A tyrosine in a loop, right beside an arginine, marks the site on this target, a CST complex subunit Stn1 N-terminal domain-containing protein from Peronosporaceae. The binder is an antibody Fv with a heavy chain (HC) and a light chain (LC). All structures and shifts in binding described here are a computer model's predictions, not observations.

Target sequence: MSAPKRGGSTAKAFAGQIYSALRYSSRSTPTISGVECSRLWVQGVVVATSEERKQCTVDDGTGVLRLELKVFLKNAPPGVDARPQLGDYIMAIGPMQKVKTDAAVSVRTLVAHQVVKLDAKLQREPMWFLEVIEYWTSVVNTPAT

Starting design: VH: QVQLQESGPGLVKPSETLSLTCTVSGFRVDFDAWHWVRQAPGKGLEWLGVIDGDGDTTYNTPFTSRLTISVDTSKNQFSLKLSSVTAADTAVYYCARVNFLYFAHWGQGTLVTVSS VL: EIVLTQSPDFQSVTPKEKVTITCRASQSISKKLHWYQQKPDQSPKLLIKHASTLESGIPSRFSGSGSGTDFTLTINSLEAEDAATYYCQQSKSLPLTFGQGTKLEIK

In silico complex, binder last:
């Protein structure tokens, strides 16, 4: 099973990197270390959910990132409740966009196309920290020929 | 845990500009939307406006000509300026954050009196 | 704009009694209605979110009901500390609006 559809690279990122890249920007797509990140891979603990759990926020230790789950849930298998719950450790993949909150105000949100609940082992957060660092060290700094 | 704290002068002269600042801790000001609400003494709550993470503002209709809400990301603060104040603008001013569907986080409130 | 009308404006009540406060919206807001308690010199405190969901740490004597345009906050067996002003608030659309408030006093 190969990587998801082509059209842009998927970048591993912390919430803090995403915030810094979009600070003062009118664009929805962050540019991190010169790389335009049309799809972001994030991981964290679900720390809040909306009433119907179609939106949530995740905390990855660098910040709290809002997720919109509508696209992911539309494509979930029927009969399975795929909605993240408070306390779940999840990964999510998708673009940053402006999404209306329930207070009818647009805020920056990751629109998740893929969500996976990961094992509830406590070491997931330290390993994710290392994975993001390794990603930016090895992938971005690899010379283009 | 988001915390909000209002600050600014408690006394403002009529016709001048009321200026308040809300200091935010526990969350980045530039990534969410932030609200101002006021309450005249003995009266109900009145929503004034909101500024989102992009700096876009929406103001309640009676205030569109007088109200400015802004953000200072270097200090993690957002601010309110209300020009041409009268005694009717005497109120406790709250800064607040909406969590999905409701005001989950309020500042302590600061009384601003408009008087000669 | 969505107008919220609370009833009553004021009620003097005896401890241990059941109290009912209503909030009517000028148009349907589904369950996007929230209740707050405010004591003198304090910020509003969230009691009920999404019409009927009790906020963590709020006593179970508080409950909310309703959908659409008609909403109710109920206090089963009122206690002295419940003397306060109660507000409903809608989050369906901007401008966000509050009811005019209902003041409860203890006899």
């Amino acid at each position: 099973m190969s990587a998801p559809k082509r059209g842009g690279s998927t970048a591993k990122a912390f919430a803090g990197q995403i915030y810094s890249a979009l600070r003062y920007s009118s664009r929805s797509t962050p540019t991190i270390s010169g790389v335009e990140c049309s799809r972001l891979w994030v991981q964290g603990v679900v720390v809040a959910t909306s009433e119907e759990r179609k939106q949530c926020t995740v905390d990855d230790g660098t910040g709290v990132l809002r997720l919109e789950l509508k696209v992911f849930l539309k494509n979930a298998p029927p009969g399975v409740d795929a909605r993240p719950q408070l306390g779940d450790y999840i990964m999510a993949i998708g673009p940053m966009q402006k999404v209306k909150t329930d207070a009818a105000v647009s805020v920056r949100t990751l629109v998740a196309h893929q969500v996976v609940k990961l094992d509830a082992k406590l070491q997931r957060e330290p390993m994710w920290f290392l994975e993001v660092i390794e990603y930016w060290t090895s992938v971005v700094n690899t010379p283009a020929t | 845990q988001v915390q909000l704290q209002e600050s600014g002068p408690g006394l403002v002269k009529p016709s001048e500009t009321l200026s308040l600042t809300c200091t935010v801790s526990g969350f980045r000001v530039d990534f969410d939307a932030w609200h101002w609400v006021r309450q005249a003494p003995g009266k109900g709550l009145e929503w004034l406006g909101v500024i989102d993470g992009d700096g876009d503002t929406t103001y309640n209709t009676p205030f569109t000509s007088r109200l400015t809400i802004s953000v200072d990301t270097s200090k993690n603060q957002f601010s309110l300026k209300l020009s041409s104040v009268t005694a009717a603008d005497t109120a406790v001013y709250y800064c607040a954050r909406v969590n999905f569907l409701y005001f989950a986080h309020w500042g302590q409130g600061t009384l601003v009196t408009v008087s000669s | 704009e969505i107008v919220l009308t609370q009833s009553p404006d004021f009620q003097s009540v005896t401890p241990k009694e059941k109290v009912t406060i209503t909030c009517r919206a000028s148009q349907s807001i589904s369950k996007k209605l929230h209740w707050y308690q405010q004591k003198p010199d304090q910020s509003p405190k969230l009691l009920i979110k999404h019409a009927s969901t009790l906020e963590s740490g709020i006593p179970s004597r508080f409950s909310g009901s309703g959908s659409g345009t008609d909403f109710t906050l109920t206090i089963n067996s009122l206690e002295a500390e419940d003397a306060a002003t109660y507000y409903c608030q809608q989050s369906k659309s901007l401008p966000l609006t509050f009811g005019q408030g209902t003041k409860l006093e203890i006899k």

Numbering is sequential along each chain, without an antibody scheme. Binder residues carry HC or LC, and unprefixed residues belong to the target. Each mutant is compared with the reference, the best design so far.

## HC N99V

What does valine do in CDR-H3 in place of HC N99, which has no steady contact with the target?

Predicted binding stays about the same, and the starting design remains the reference. The valine only grazes A48, probably too lightly to matter.

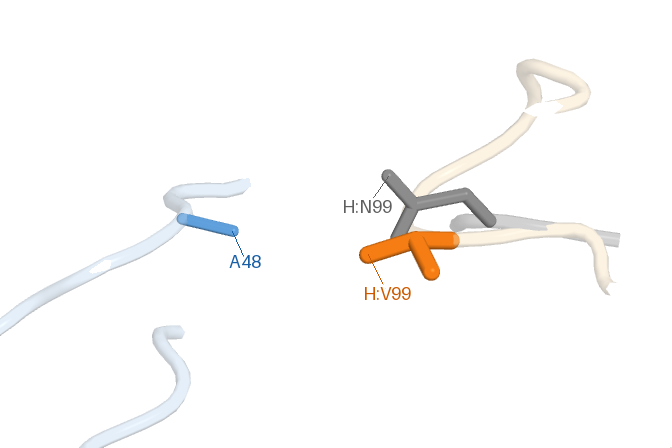
HC N99V near A48, with the old side chain gray, the new one orange and target residues blue. These views use one predicted model apiece and draw its polar contacts as dashes; the text counts only contacts that most of the models share.

## HC F100E

HC F100, in CDR-H3, lies against A48, T49, S50, Q55 and C56. How does glutamate fare there?

The change is predicted to impair binding and is dropped. The mutant cannot be placed reliably, so its contacts are unknown. A charged carboxylate is probably a poor substitute for a broad ring on these uncharged residues.

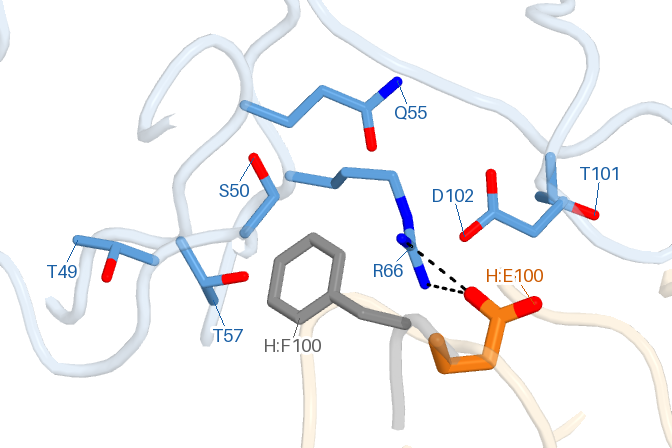
HC F100E with nearby T49, S50, Q55 and T57.

## HC F31L

What if leucine replaces HC F31, the CDR-H1 ring resting on Y19, L22 and R108?

The modelled interaction gets weaker, so phenylalanine stays. No dependable pose emerges, leaving the reason uncertain: leucine is hydrophobic too, but may lack the size and flat face needed.

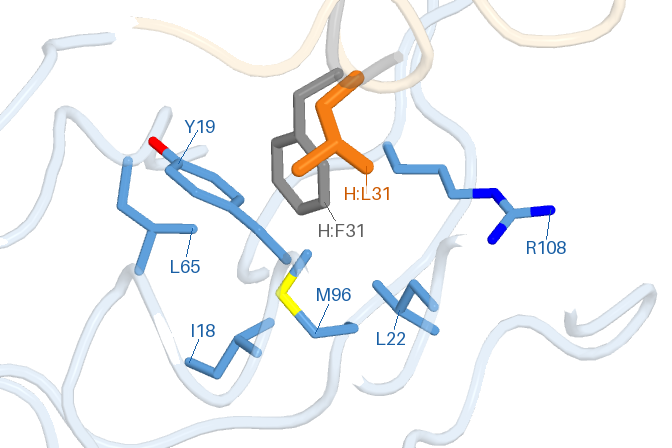
HC F31L among I18, Y19, L22 and R108.

## LC H50R

LC H50, in CDR-L2, leans on E51. What comes of offering that glutamate an arginine?

Modelled binding is essentially unchanged, and histidine is retained. Arginine also touches E51 but forms no salt bridge. Elsewhere, HC F100 reaches R66 and HC R97 is no longer close to that like charge, with no evident net benefit.

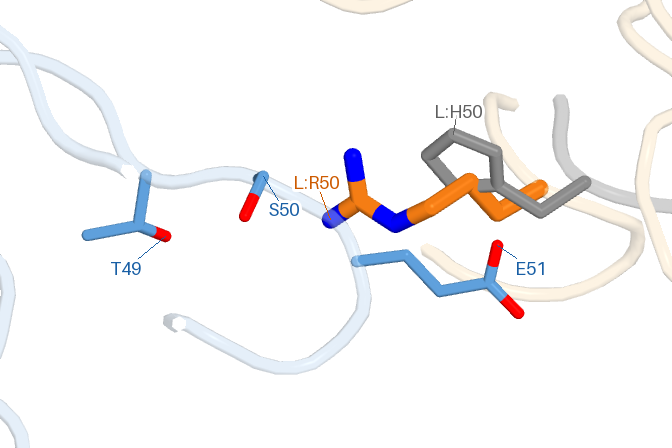
LC H50R beside T49, S50 and E51.

## HC G53V

HC G53, in CDR-H2, makes no lasting target contact. What happens when it becomes valine?

The modelled interaction gets much stronger, and this mutant becomes the reference. Valine packs against K98, S106 and V107, and its backbone hydrogen-bonds to that of S106. HC D52 gains contact with V105 and a hydrogen bond to the S106 backbone, while HC F31 pairs its backbone with that of R108. Valine favors extended conformations, so it may both fill a gap and align the loop with the target's strand.

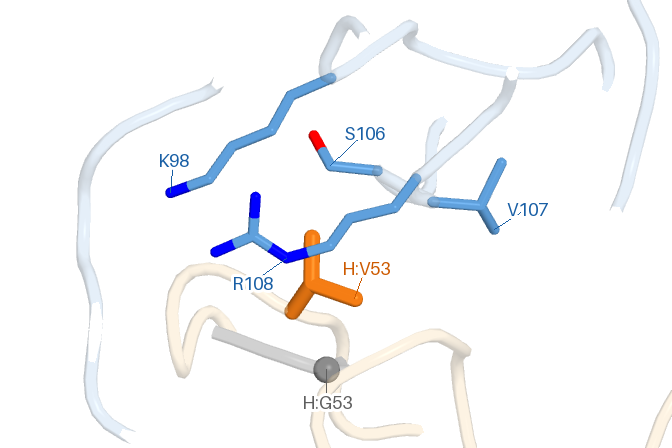
HC G53V with K98, S106, V107 and R108.

## HC F31I

HC F31 now touches I18, Y19, L22, M96 and R108, besides its backbone bond to R108. How does isoleucine compare?

It is predicted to impair binding and is set aside. Of those contacts, only Y19 remains. As with leucine, a smaller aliphatic side chain seems unable to span the patch that the ring covers.

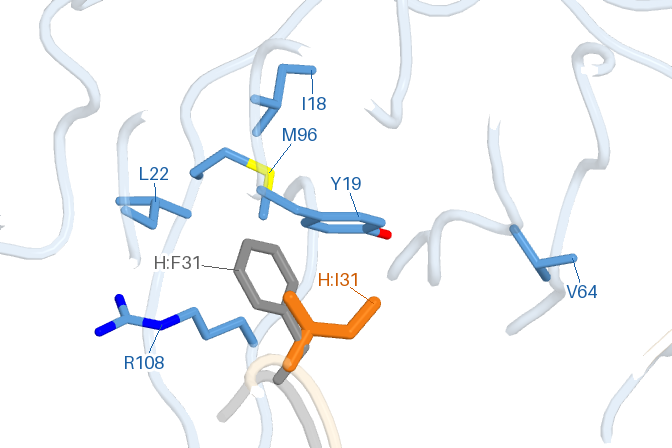
HC F31I among I18, Y19, L22, M96 and R108.

## HC D52T

In CDR-H2, HC D52 sits against V105 and S106 and hydrogen-bonds to the S106 backbone. What does threonine do here?

The modelled interaction weakens, leaving the reference as it is. Threonine keeps the packing but loses the hydrogen bond, and HC D54 loses its own bond to S106. The aspartate may organize this small polar network.

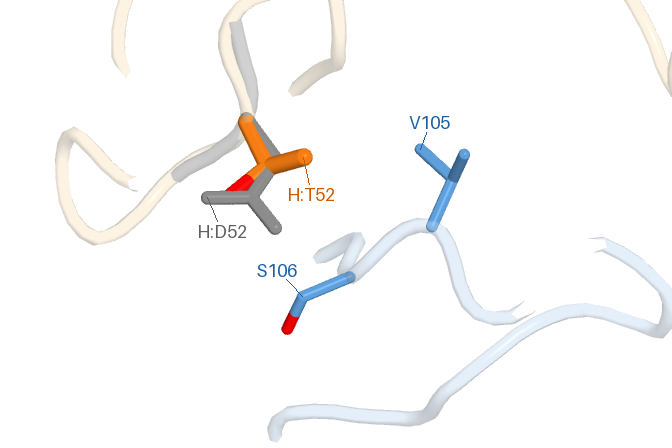
HC D52T next to V105 and S106.

## HC R28P

HC R28, in CDR-H1, contacts Y19 and R23, bringing two positive charges close together. What follows from a change to proline?

The change is predicted to improve binding and joins HC G53V in the reference. Proline touches the same residues, and HC D30 now packs against R23, forms a salt bridge with it and hydrogen-bonds to the Y24 backbone. Removing the repulsion probably lets R23 settle beside the aspartate, and proline may also stiffen the loop.

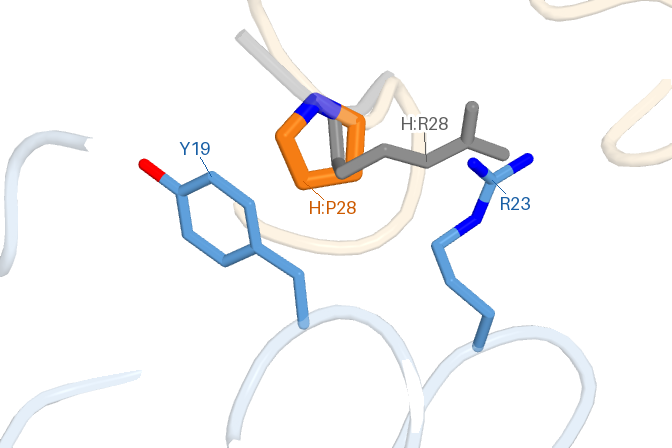
HC R28P with Y19 and R23.

## HC D32I

What is the effect of exchanging HC D32, the CDR-H1 salt-bridge partner of R66, for isoleucine?

The modelled interaction gets weaker, so aspartate is kept. Isoleucine finds no steady partner, and the backbone bonds from HC D30 and HC F31 to R108 disappear. New hydrogen bonds from LC S30 and LC K31 to E51 apparently do not make up for these losses.

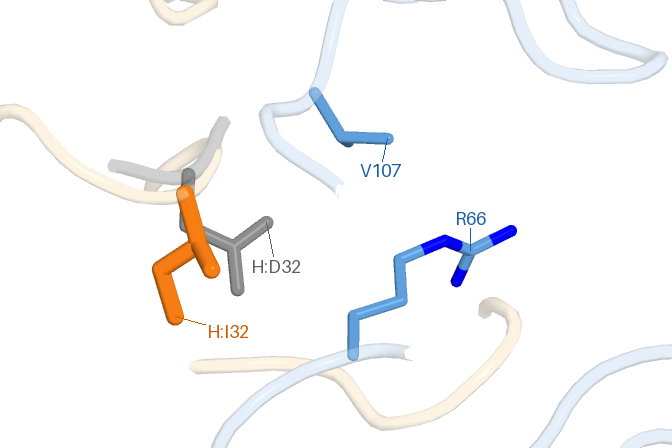
HC D32I near R66 and V107.

## HC D52S

How does the smaller serine do in place of HC D52, which touches V105 and S106 and bonds to the S106 backbone?

This change is predicted to impair binding and is not adopted. Serine preserves both interactions with S106 but no longer reaches V105. The bond from HC D54 to S106 is lost, as with threonine, suggesting that a hydroxyl does only part of the carboxylate's job.

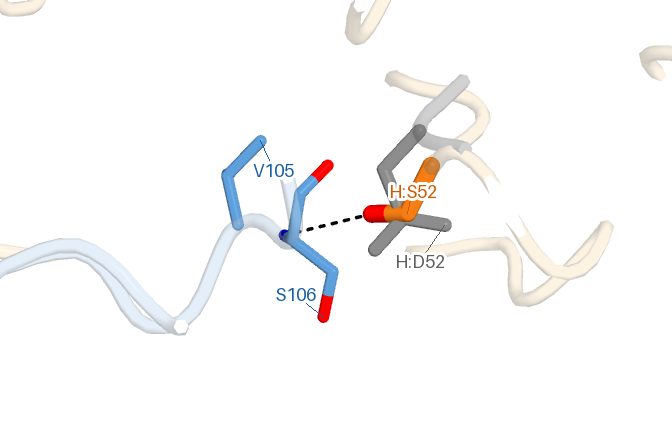
HC D52S beside V105 and S106.

## HC F31G

In the current reference, HC F31 meets I18, Y19, L22 and R108 and shares a backbone bond with R108. What if it becomes glycine?

The modelled interaction gets far weaker, and the reference stands. Glycine merely brushes Y19 and R108, and HC P28 loses contact with R23. Removing the ring probably leaves the hydrophobic patch uncovered and loosens the loop.

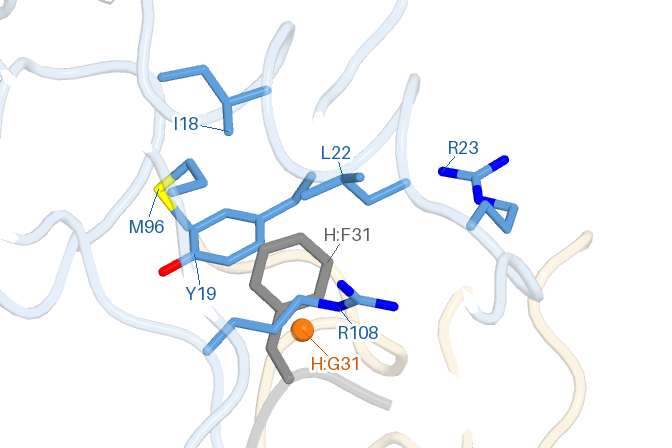
HC F31G with I18, Y19, L22, R23 and R108.

## HC D30E

HC D30 lies against R23 in a salt bridge, hydrogen-bonds to the Y24 backbone and uses its own backbone to bond with R108. What does glutamate, one methylene longer, do?

It is predicted to impair binding severely and is discarded. All those contacts survive, so they do not explain the result. Elsewhere, HC A33 parts from V105, HC V98 from R66 and HC L101 from D102, hinting that the extra length shifts the binder.

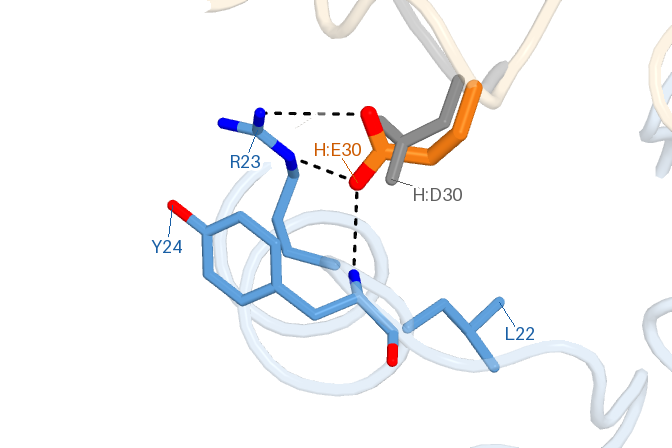
HC D30E alongside L22, R23 and Y24.

## HC D52N

What about asparagine, similar in shape but neutral, where HC D52 rests on V105 and S106 and bonds to the latter's backbone?

The modelled interaction becomes much weaker, so aspartate remains. Asparagine makes the same direct contacts, but the bond from HC D54 to S106 again vanishes. That shared loss suggests a role for the carboxylate in shaping the loop, though the contacts do not explain why this penalty is so large.

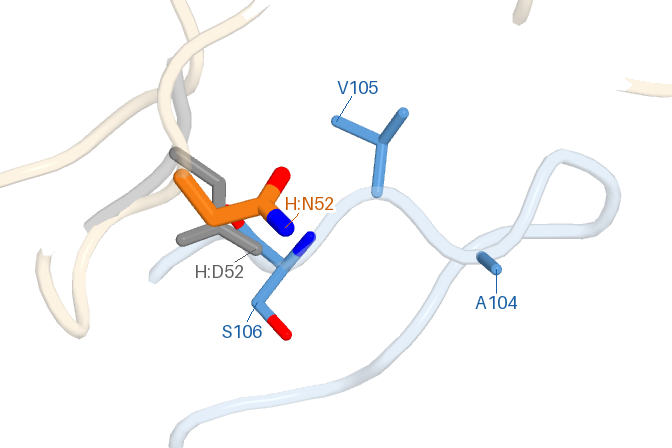
HC D52N with V105 and S106.

## HC N99V in a different background

With HC G53V and HC R28P in place, HC N99 lightly touches A48 and R66. How does valine fare now?

Here it is predicted to improve binding, and the mutant becomes the reference. Valine has no steady target contact, and HC V98 loses its backbone bond to R66, so the contacts offer no explanation. An effect on CDR-H3 shape that depends on the other changes could account for both this result and the earlier neutral one.

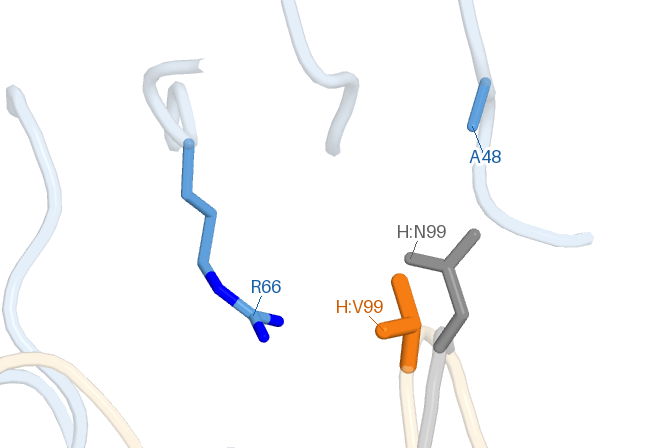
HC N99V near A48 and R66.

## HC P28K

HC P28 nestles against Y19 and R23. What happens with lysine in its place?

The change is predicted to impair binding greatly, and proline stays. Lysine still touches Y19 but puts a positive charge near R23, and HC D30 loses its bond to the Y24 backbone. Both lysine and arginine rank below proline, consistent with charge repulsion, a more flexible loop, or both.

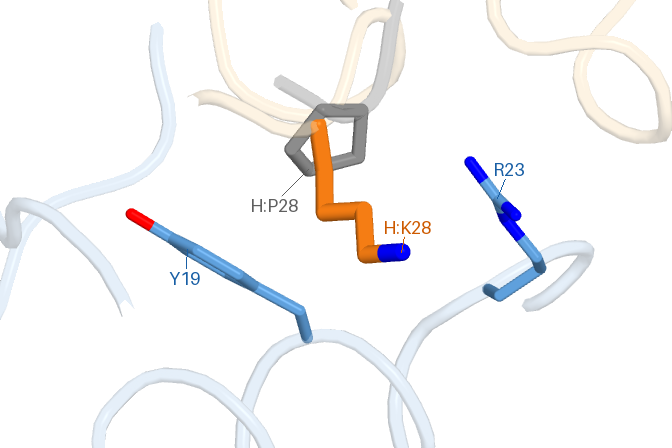
HC P28K beside Y19 and R23.

## What does this target want from a binder?

The best design of the series combines HC R28P, HC G53V and HC N99V. It is predicted to bind far better than the start, with a confidently modelled interface.

Its sequence: VH: QVQLQESGPGLVKPSETLSLTCTVSGFPVDFDAWHWVRQAPGKGLEWLGVIDVDGDTTYNTPFTSRLTISVDTSKNQFSLKLSSVTAADTAVYYCARVVFLYFAHWGQGTLVTVSS VL: EIVLTQSPDFQSVTPKEKVTITCRASQSISKKLHWYQQKPDQSPKLLIKHASTLESGIPSRFSGSGSGTDFTLTINSLEAEDAATYYCQQSKSLPLTFGQGTKLEIK

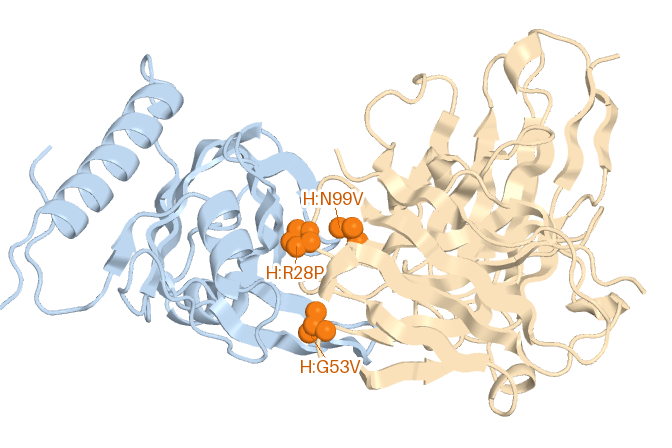
The whole final complex, with the target pale blue, the binder pale orange and the side chains of HC P28, HC V53 and HC V99 as orange spheres.

The predictions favor an interface carried mainly by the heavy chain, with two aromatic anchors: HC F31 against I18, Y19, L22 and R108, and HC F100 across A48 to S50 and Q55 to T57. Along the strand holding V105 to V107, they favor valine at HC 53, flanked by HC D52 and HC D54, which both hydrogen-bond to S106.

Near the target's arginines, they favor proline at HC 28 and aspartate at HC 30. Aspartate also outranks isoleucine at HC 32, although its salt bridge to R66 is not among the final contacts. Valine at HC 99 is favored only in the background carrying the other two changes.

The predictions argue against a positive charge beside R23, a smaller side chain at HC 31 and glutamate at HC 100. They also disfavor seemingly conservative replacements for HC D30 and HC D52, where exact length or charge appears to matter even when the direct contacts look the same.